Biochemist: The target is a GST C-terminal domain-containing protein from Pichia membranifaciens: MALGTLYYYPNSPRSSWLLPLAKYLQLEIQAKSPTEAIEFPSLFMLKKAPAFISENGFKLTEMVAIALYFVQISGKKEFAGVTDEEKASQVKWLSFLNSDFLSSAYSVHTANSDEEKLKFLEKVKLNLAFVDEQLSRTKFLGGDSPLVSDMYAYKMLASMKAFGLPVENPANVERFYEAFKQHPLGELMDSK

The starting design is a 63-residue minibinder: DEKRIELLYENTYKEEEYFNLYLTLIIMIQKTEDEKIKKILEKMKEMAKEIVRELKKKIKELQ

Computed backbone of the complex, before any changes:
């Protein structure tokens, strides 16, 4: 019996990674695309995905909130951190990757000129450098082992490659990407 | 003003749909081996991008 329905776009890094997350957390979630779900615009005032509604009618929007809620209701609560500092860092990385980083990457695609495109690419480079600095000190964003933010970071990096962003990963980011790709979570993220 | 807000949400929804179509077309182009079909998909991708740009302008004007 499904816990609820996730509305998501299959090729959106912001929303599609939530399905492998739910699988890892052993949560039974129905998934629908907003474009194929007549009810979506009437259920969610802002009409944005990802969006979740539980079987009991609890509505939740915002990717970060949905991801953390999934961890919270699972048997794997430690996947969002154990200490207060670890939990705060997971919120920090999810928020950063979802806002400033994703926004700059998307803006490269819709830039109005080559000059504007280069300016957004410089922002992407700075955002990668920020992630690289953390990864110079730990193997994953979660420390020695991956936490929830590492799944989204991996999805973001994989999406940048898939969508052809002309940017090279810094050394620690590239090491993280290859390490995560070989991790069981990476295999889960890369599976259908 | 209520009409303006309604248009804002409607155009925001359209922008999200067209941007996700744009992303989908990028993936489809990578998976397509037929050069004739690939050229058609490339044209569709550029059209979707232009629609997103125009919707972003409309959204900004409505804010």
């Amino acid at each position: 019996m499904a816990l609820g329905t996730l509305y998501y776009y299959p090729n959106s890094p912001r929303s599609s990674w939530l399905l492998p997350l739910a699988k890892y957390l052993q949560l039974e979630i129905q998934a629908k695309s907003p474009t194929e779900a007549i009810e979506f615009p009437s259920l969610f005032m802002l009409k944005k995905a990802p969006a979740f509604i539980s079987e009991n009618g609890f509505k939740l929007t915002e990717m970060v909130a949905i991801a953390l809620y999934f961890v919270q209701i699972s048997g794997k609560k430690e996947f969002a951190g154990v200490t207060d500092e670890e939990k705060a860092s997971q919120v920090k990385w999810l928020s950063f990757l979802n806002s400033d980083f994703l926004s700059s990457a998307y803006s490269v695609h819709t830039a109005n000129s080559d000059e504007e495109k280069l300016k957004f690419l410089e922002k992407v480079k700075l955002n990668l450098a920020f992630v690289d600095e953390q990864l110079s000190r730990t193997k994953f964003l979660g420390g020695d082992s991956p936490l929830v933010s590492d799944m989204y970071a991996y999805k973001m990096l994989a999406s940048m490659k898939a969508f052809g962003l002309p940017v090279e990963n810094p050394a620690n980011v590239e090491r993280f990407y290859e390490a995560f790709k070989q991790h069981p979570l990476g295999e889960l993220m890369d599976s259908k | 003003d209520e009409k303006r807000i309604e248009l804002l949400y409607e155009n925001t929804y359209k922008e999200e749909e067209y941007f996700n179509l744009y992303l989908t077309l990028i993936i489809m182009i990578q998976k397509t081996e037929d050069e004739k079909i690939k050229k058609i998909l490339e044209k569709m991708k550029e059209m979707a991008k232009e629609i997103v740009r125009e919707l972003k302008k409309k959204i900004k004007e409505l804010q």

How does it sit?

Structural biologist: All structures and binding effects here are computed predictions, not laboratory measurements. The binder's first helix supplies most of the interface. At one end, its Y9 and Y13 cover target F40, P41 and M45 to K47. Midway, its E16 and N20 lie against the target's own Y9. Further along, its F19 meets target Y106 and T110, while its L23, I26 and I27 gather around target F163. The second helix adds contacts near target T110.

Biochemist: What does E2Q do to the binder?

Structural biologist: Predicted binding is essentially unchanged. Neither side chain makes lasting contact with the target, and E2 stays.

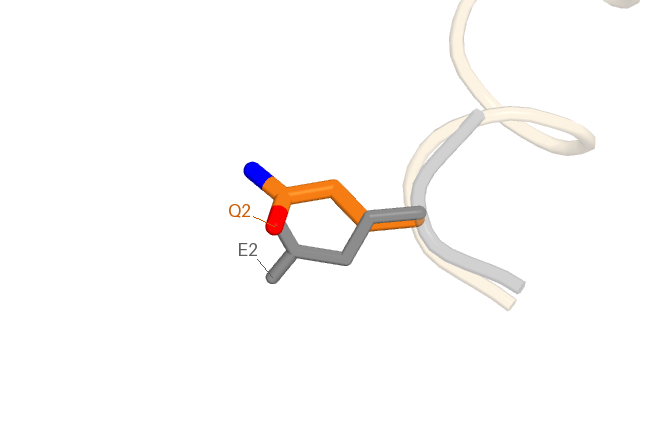
E2Q, with the old side chain gray and the new one orange; target residues, blue in close-ups, are too distant to appear. Only one of the repeated predictions is pictured each time, with dashes for its possible hydrogen bonds; a bond that most other predictions lack is treated as absent in the text.

Biochemist: And E16D/L23R?

Structural biologist: That candidate is predicted to impair binding. Binder E16 originally touches target Y9 and K48 and hydrogen-bonds to the A49 backbone, while binder L23 rests on target Y106 and F163. The candidate cannot be placed reliably. A charge may suit that aromatic patch poorly, but either mutation could be responsible.

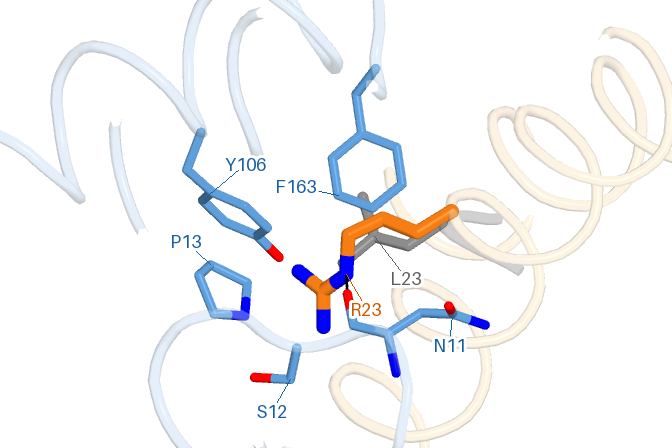
L23R beside target N11, S12, P13, Y106 and F163.

Biochemist: What about F19I?

Structural biologist: It is predicted to impair binding greatly, and its pose is uncertain. Isoleucine probably cannot replace the broad ring lying against target Y106 and T110.

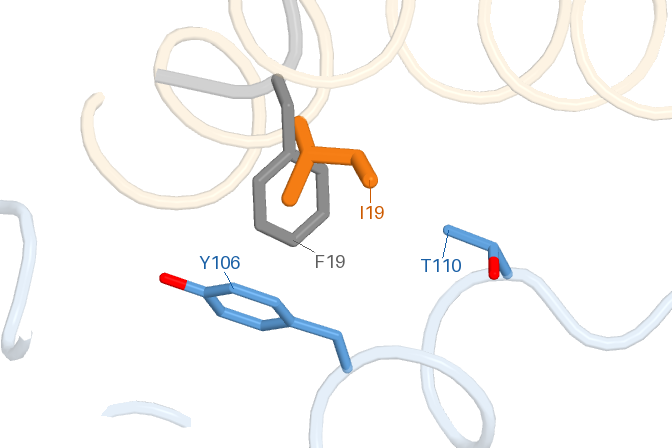
F19I with target Y106 and T110.

Biochemist: And L23I?

Structural biologist: This is predicted to impair binding, with no dependable pose. Since even an isomer falls short, leucine's shape seems to matter beside target Y106 and F163.

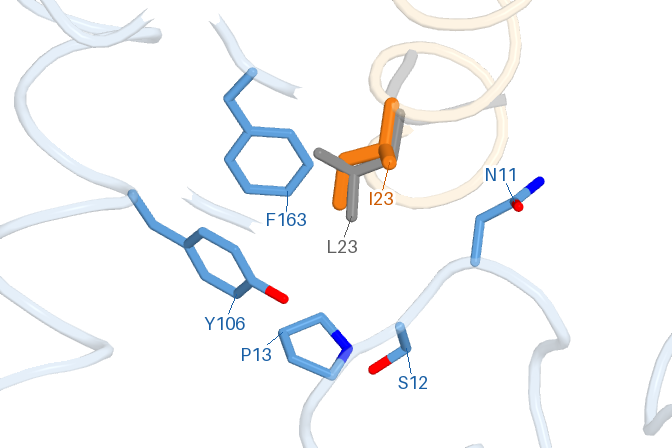
L23I near target N11, S12, P13, Y106 and F163.

Biochemist: How does E16D/N20D fare?

Structural biologist: The pair is predicted to impair binding severely. Both original residues lean on target Y9, and the candidate has no trustworthy placement. Two short carboxylates might pay for shedding water without reaching good partners.

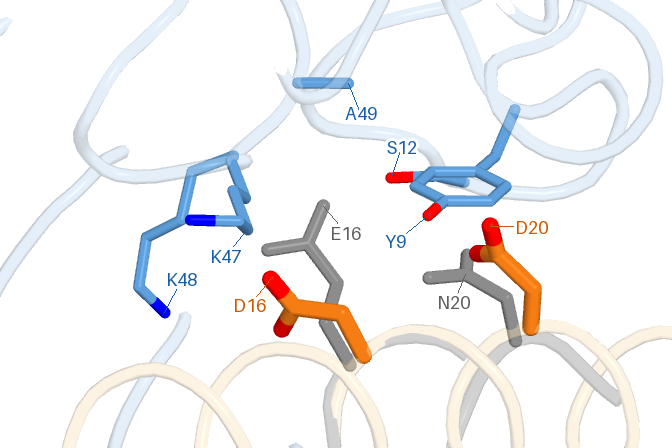
E16D/N20D laid onto the earlier design's pose, with target Y9, S12, K47, K48 and A49.

Biochemist: What about N20E/I27L?

Structural biologist: It is predicted to improve binding and becomes the best design so far. Binder E20 keeps the contact with target Y9 and adds hydrogen bonds to the target's N11 side chain and N11 and S12 backbone. Glutamate plausibly has the reach to accept bonds from that loop's amides. Binder L27 touches target F163, as isoleucine did. Elsewhere, binder T12, Y13 and F19 gain contacts with target K48, P34 and H109, respectively. E20 looks the likelier cause, but neither mutation is tested alone.

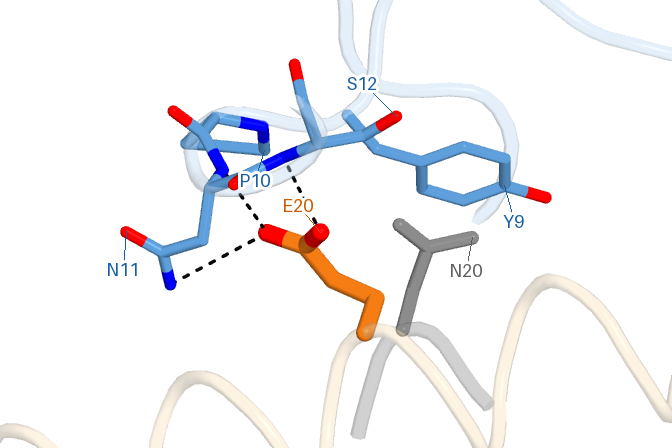
N20E with target Y9, P10, N11 and S12.

Biochemist: On that background, what does L27F do?

Structural biologist: It is predicted to impair binding sharply. Position 27 loses its hold on target F163, and binder F19 leaves target H109. The ring may be too bulky where leucine and isoleucine fit, so L27 stays.

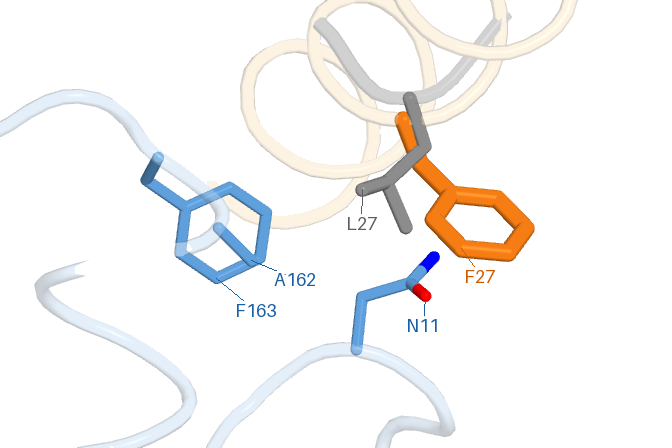
L27F near target N11, A162 and F163.

Biochemist: And K56R?

Structural biologist: Predicted binding holds level. Either long, positive side chain hydrogen-bonds to target T110, although binder F19 loses its contact there. K56 is kept.

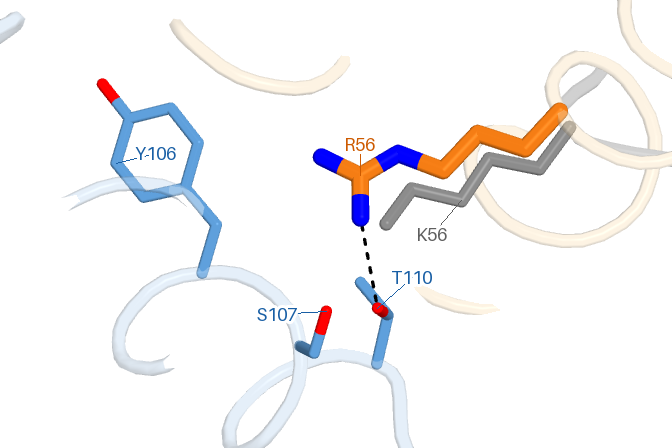
K56R with target Y106, S107 and T110.

Biochemist: What happens with I26N?

Structural biologist: The mutation is predicted to impair binding. Asparagine still touches target F163, but a polar amide is presumably a poorer partner for that ring than isoleucine's hydrocarbon.

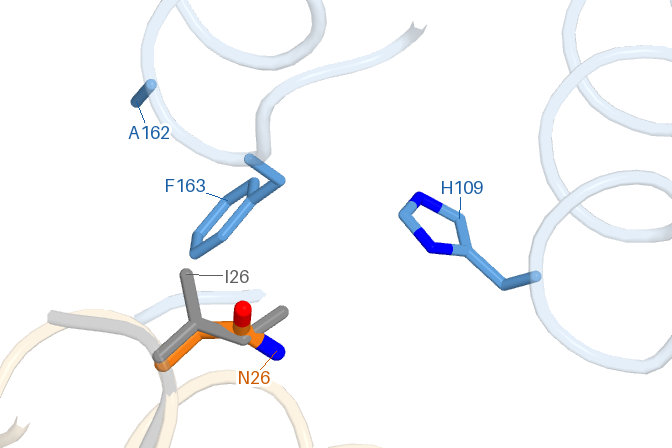
I26N beside target H109, A162 and F163.

Biochemist: And E16D alone?

Structural biologist: It leaves predicted binding about the same. Aspartate stays against target Y9 and gives up the backbone hydrogen bond to target A49, but a salt bridge to target K48 may compensate. The best design so far retains E16.

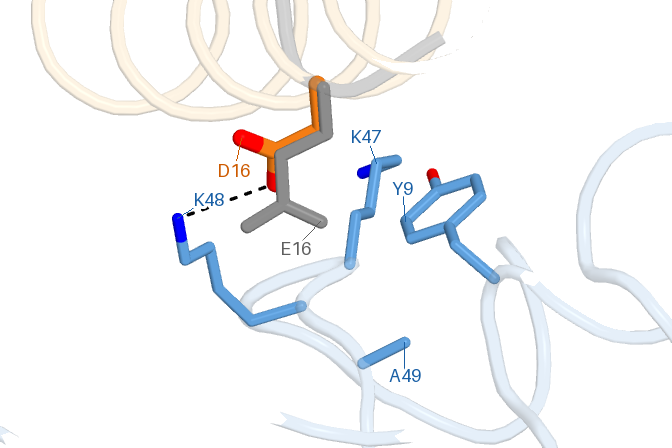
E16D with target Y9, K47, K48 and A49.

Biochemist: What about E10D/K49Q?

Structural biologist: Together they are predicted to improve binding, and both carry forward. Binder D10 keeps glutamate's salt bridge to target K47, though not its packing. On the second helix, K49 only grazed target H109, whereas Q49 hydrogen-bonds to its backbone. Binder K56 also settles against target Y106 and T110, while binder F19 and R53 each lose a contact with T110. The new bond may anchor that helix, but the mutations' effects cannot be separated.

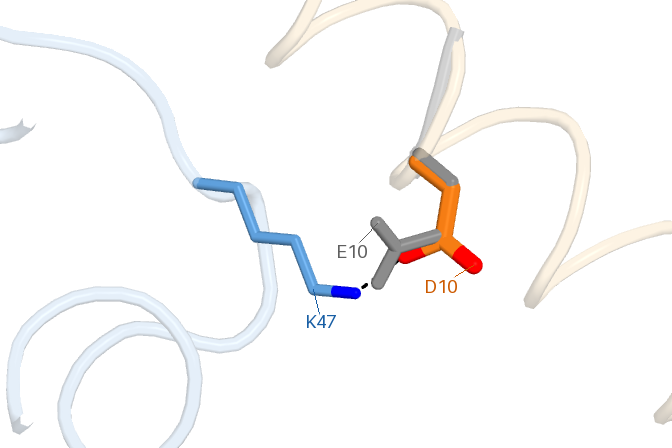
E10D beside target K47.

Biochemist: How does E16M/E17Y do?

Structural biologist: It is predicted to impair binding. Binder M16 lies against target Y9, K48 and A49 but lacks the backbone hydrogen bond. Binder Y17 keeps target T35 and loses target Y9. Removing two acids near the target's lysines may also cost electrostatic attraction.

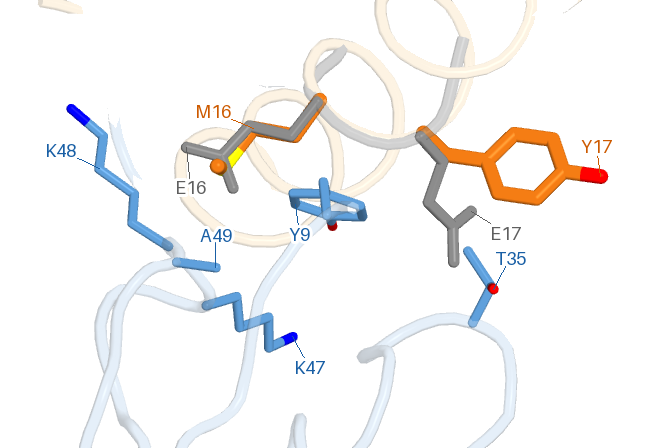
E16M/E17Y with target Y9, T35, K47, K48 and A49.

Biochemist: And E20D/V52I?

Structural biologist: This candidate is predicted to impair binding. Binder D20 still touches target Y9 but loses the hydrogen bonds to target N11 and S12, while I52 sits more fully against target T110 than valine did. Aspartate, one methylene shorter, probably cannot reach the loop, though V52I may contribute.

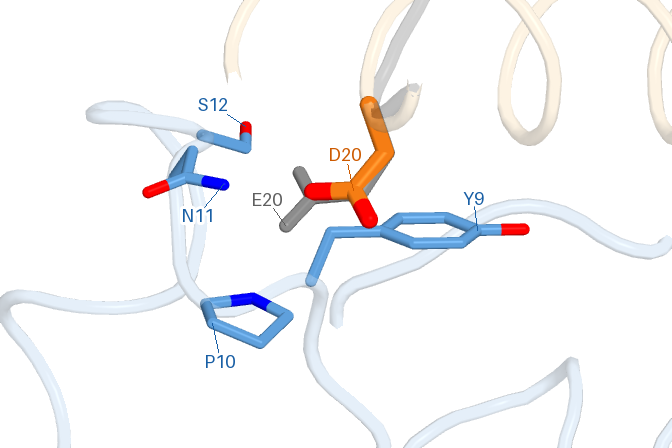
E20D with target Y9, P10, N11 and S12.

Biochemist: What about E16A/Q30S?

Structural biologist: These are predicted to impair binding. Alanine retains target Y9 but lets go of K48 and A49, and serine loses glutamine's hydrogen bond to the target A162 backbone. Both replacements appear too short, and either loss could matter.

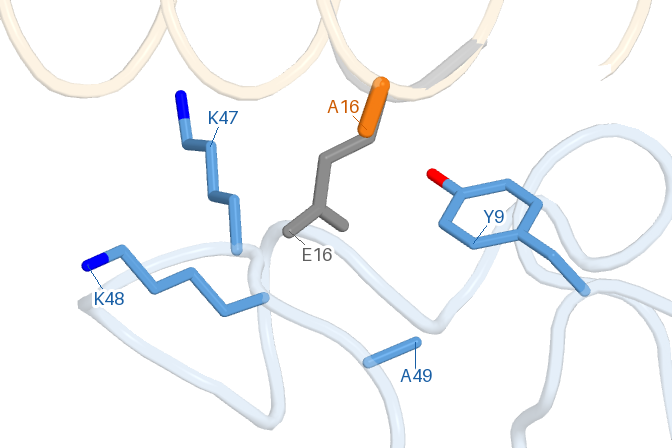
E16A near target Y9, K47, K48 and A49.

Biochemist: And Y9I in the binder?

Structural biologist: It is predicted to improve binding and joins the best design so far. Isoleucine keeps target L46 and K47 while dropping M45. Binder Y13 loses its hydrogen bond to the target P34 backbone, and binder E16 gains a salt bridge to target R14. The smaller side chain may let the helix settle differently.

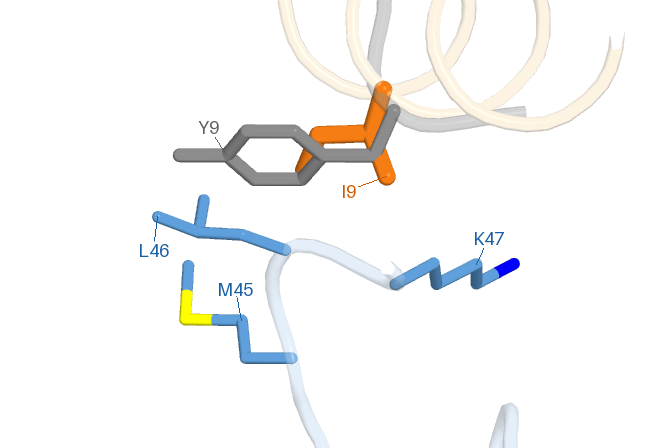
Y9I with target M45, L46 and K47.

Biochemist: What does E16D/K57R do?

Structural biologist: It is predicted to impair binding greatly, leaving no reliable pose. Binder K57 has no stable target contact, whereas E16 now engages target R14 as well as Y9, K48 and A49. Suspicion therefore falls on the shortened acid, without proof.

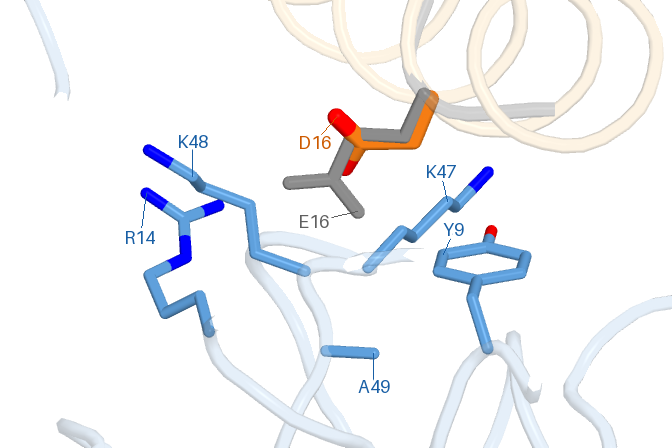
E16D laid onto the earlier design's pose, with target Y9, R14, K47, K48 and A49.

Biochemist: And L8I/E16D?

Structural biologist: This too is predicted to impair binding severely, with an uncertain placement. Binder L8 has no lasting target contact, again pointing to E16D. That mutation was tolerated earlier, so glutamate's length may matter more once target R14 is engaged, although the accompanying mutations cannot be excluded.

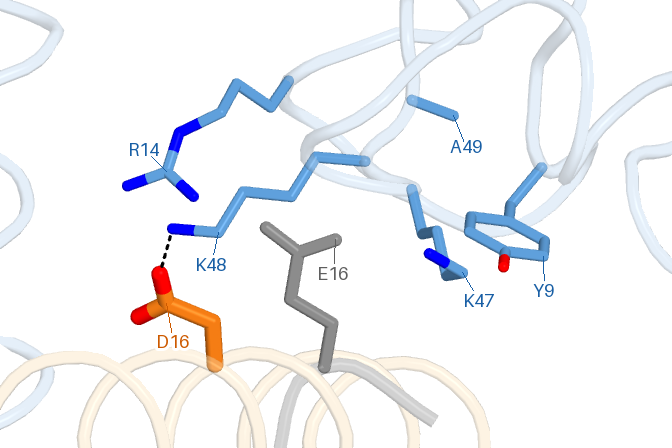
E16D beside target Y9, R14, K47, K48 and A49.

Biochemist: Which design comes out best overall?

Structural biologist: The one carrying Y9I/E10D/N20E/I27L/K49Q: DEKRIELLIDNTYKEEEYFELYLTLILMIQKTEDEKIKKILEKMKEMAQEIVRELKKKIKELQ

These mutations together are predicted to improve binding greatly over the start, and the interface is modelled with confidence.

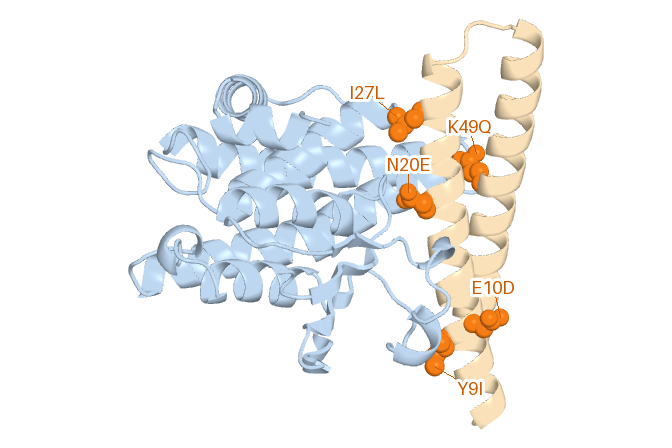
The final complex, with the target pale blue, the binder pale orange and side chains that differ from the start as orange spheres.

Biochemist: So what does this target want from a binder?

Structural biologist: The predictions favor a helix with long acids at its center: E16 reaching target R14 and the A49 backbone, and E20 bonding to target N11 and S12. Beside them they favor closely fitted hydrophobic residues, with aromatic F19 against target Y106 and H109, and L23, I26 and L27 around target F163. Near target L46 and K47, isoleucine is preferred to tyrosine at binder position 9. Binder Q30 and Q49 offer amides to the target backbone at A162 and H109, though their individual value is untested.

The predictions argue against isoleucine at binder position 19 or 23, asparagine at 26 and phenylalanine at 27. From paired mutations, they also caution against arginine at 23, aspartate at 20 and removing the acid at 16. Even shortening that acid is risky, since a mutation tolerated in one design may be costly after the surrounding contacts shift.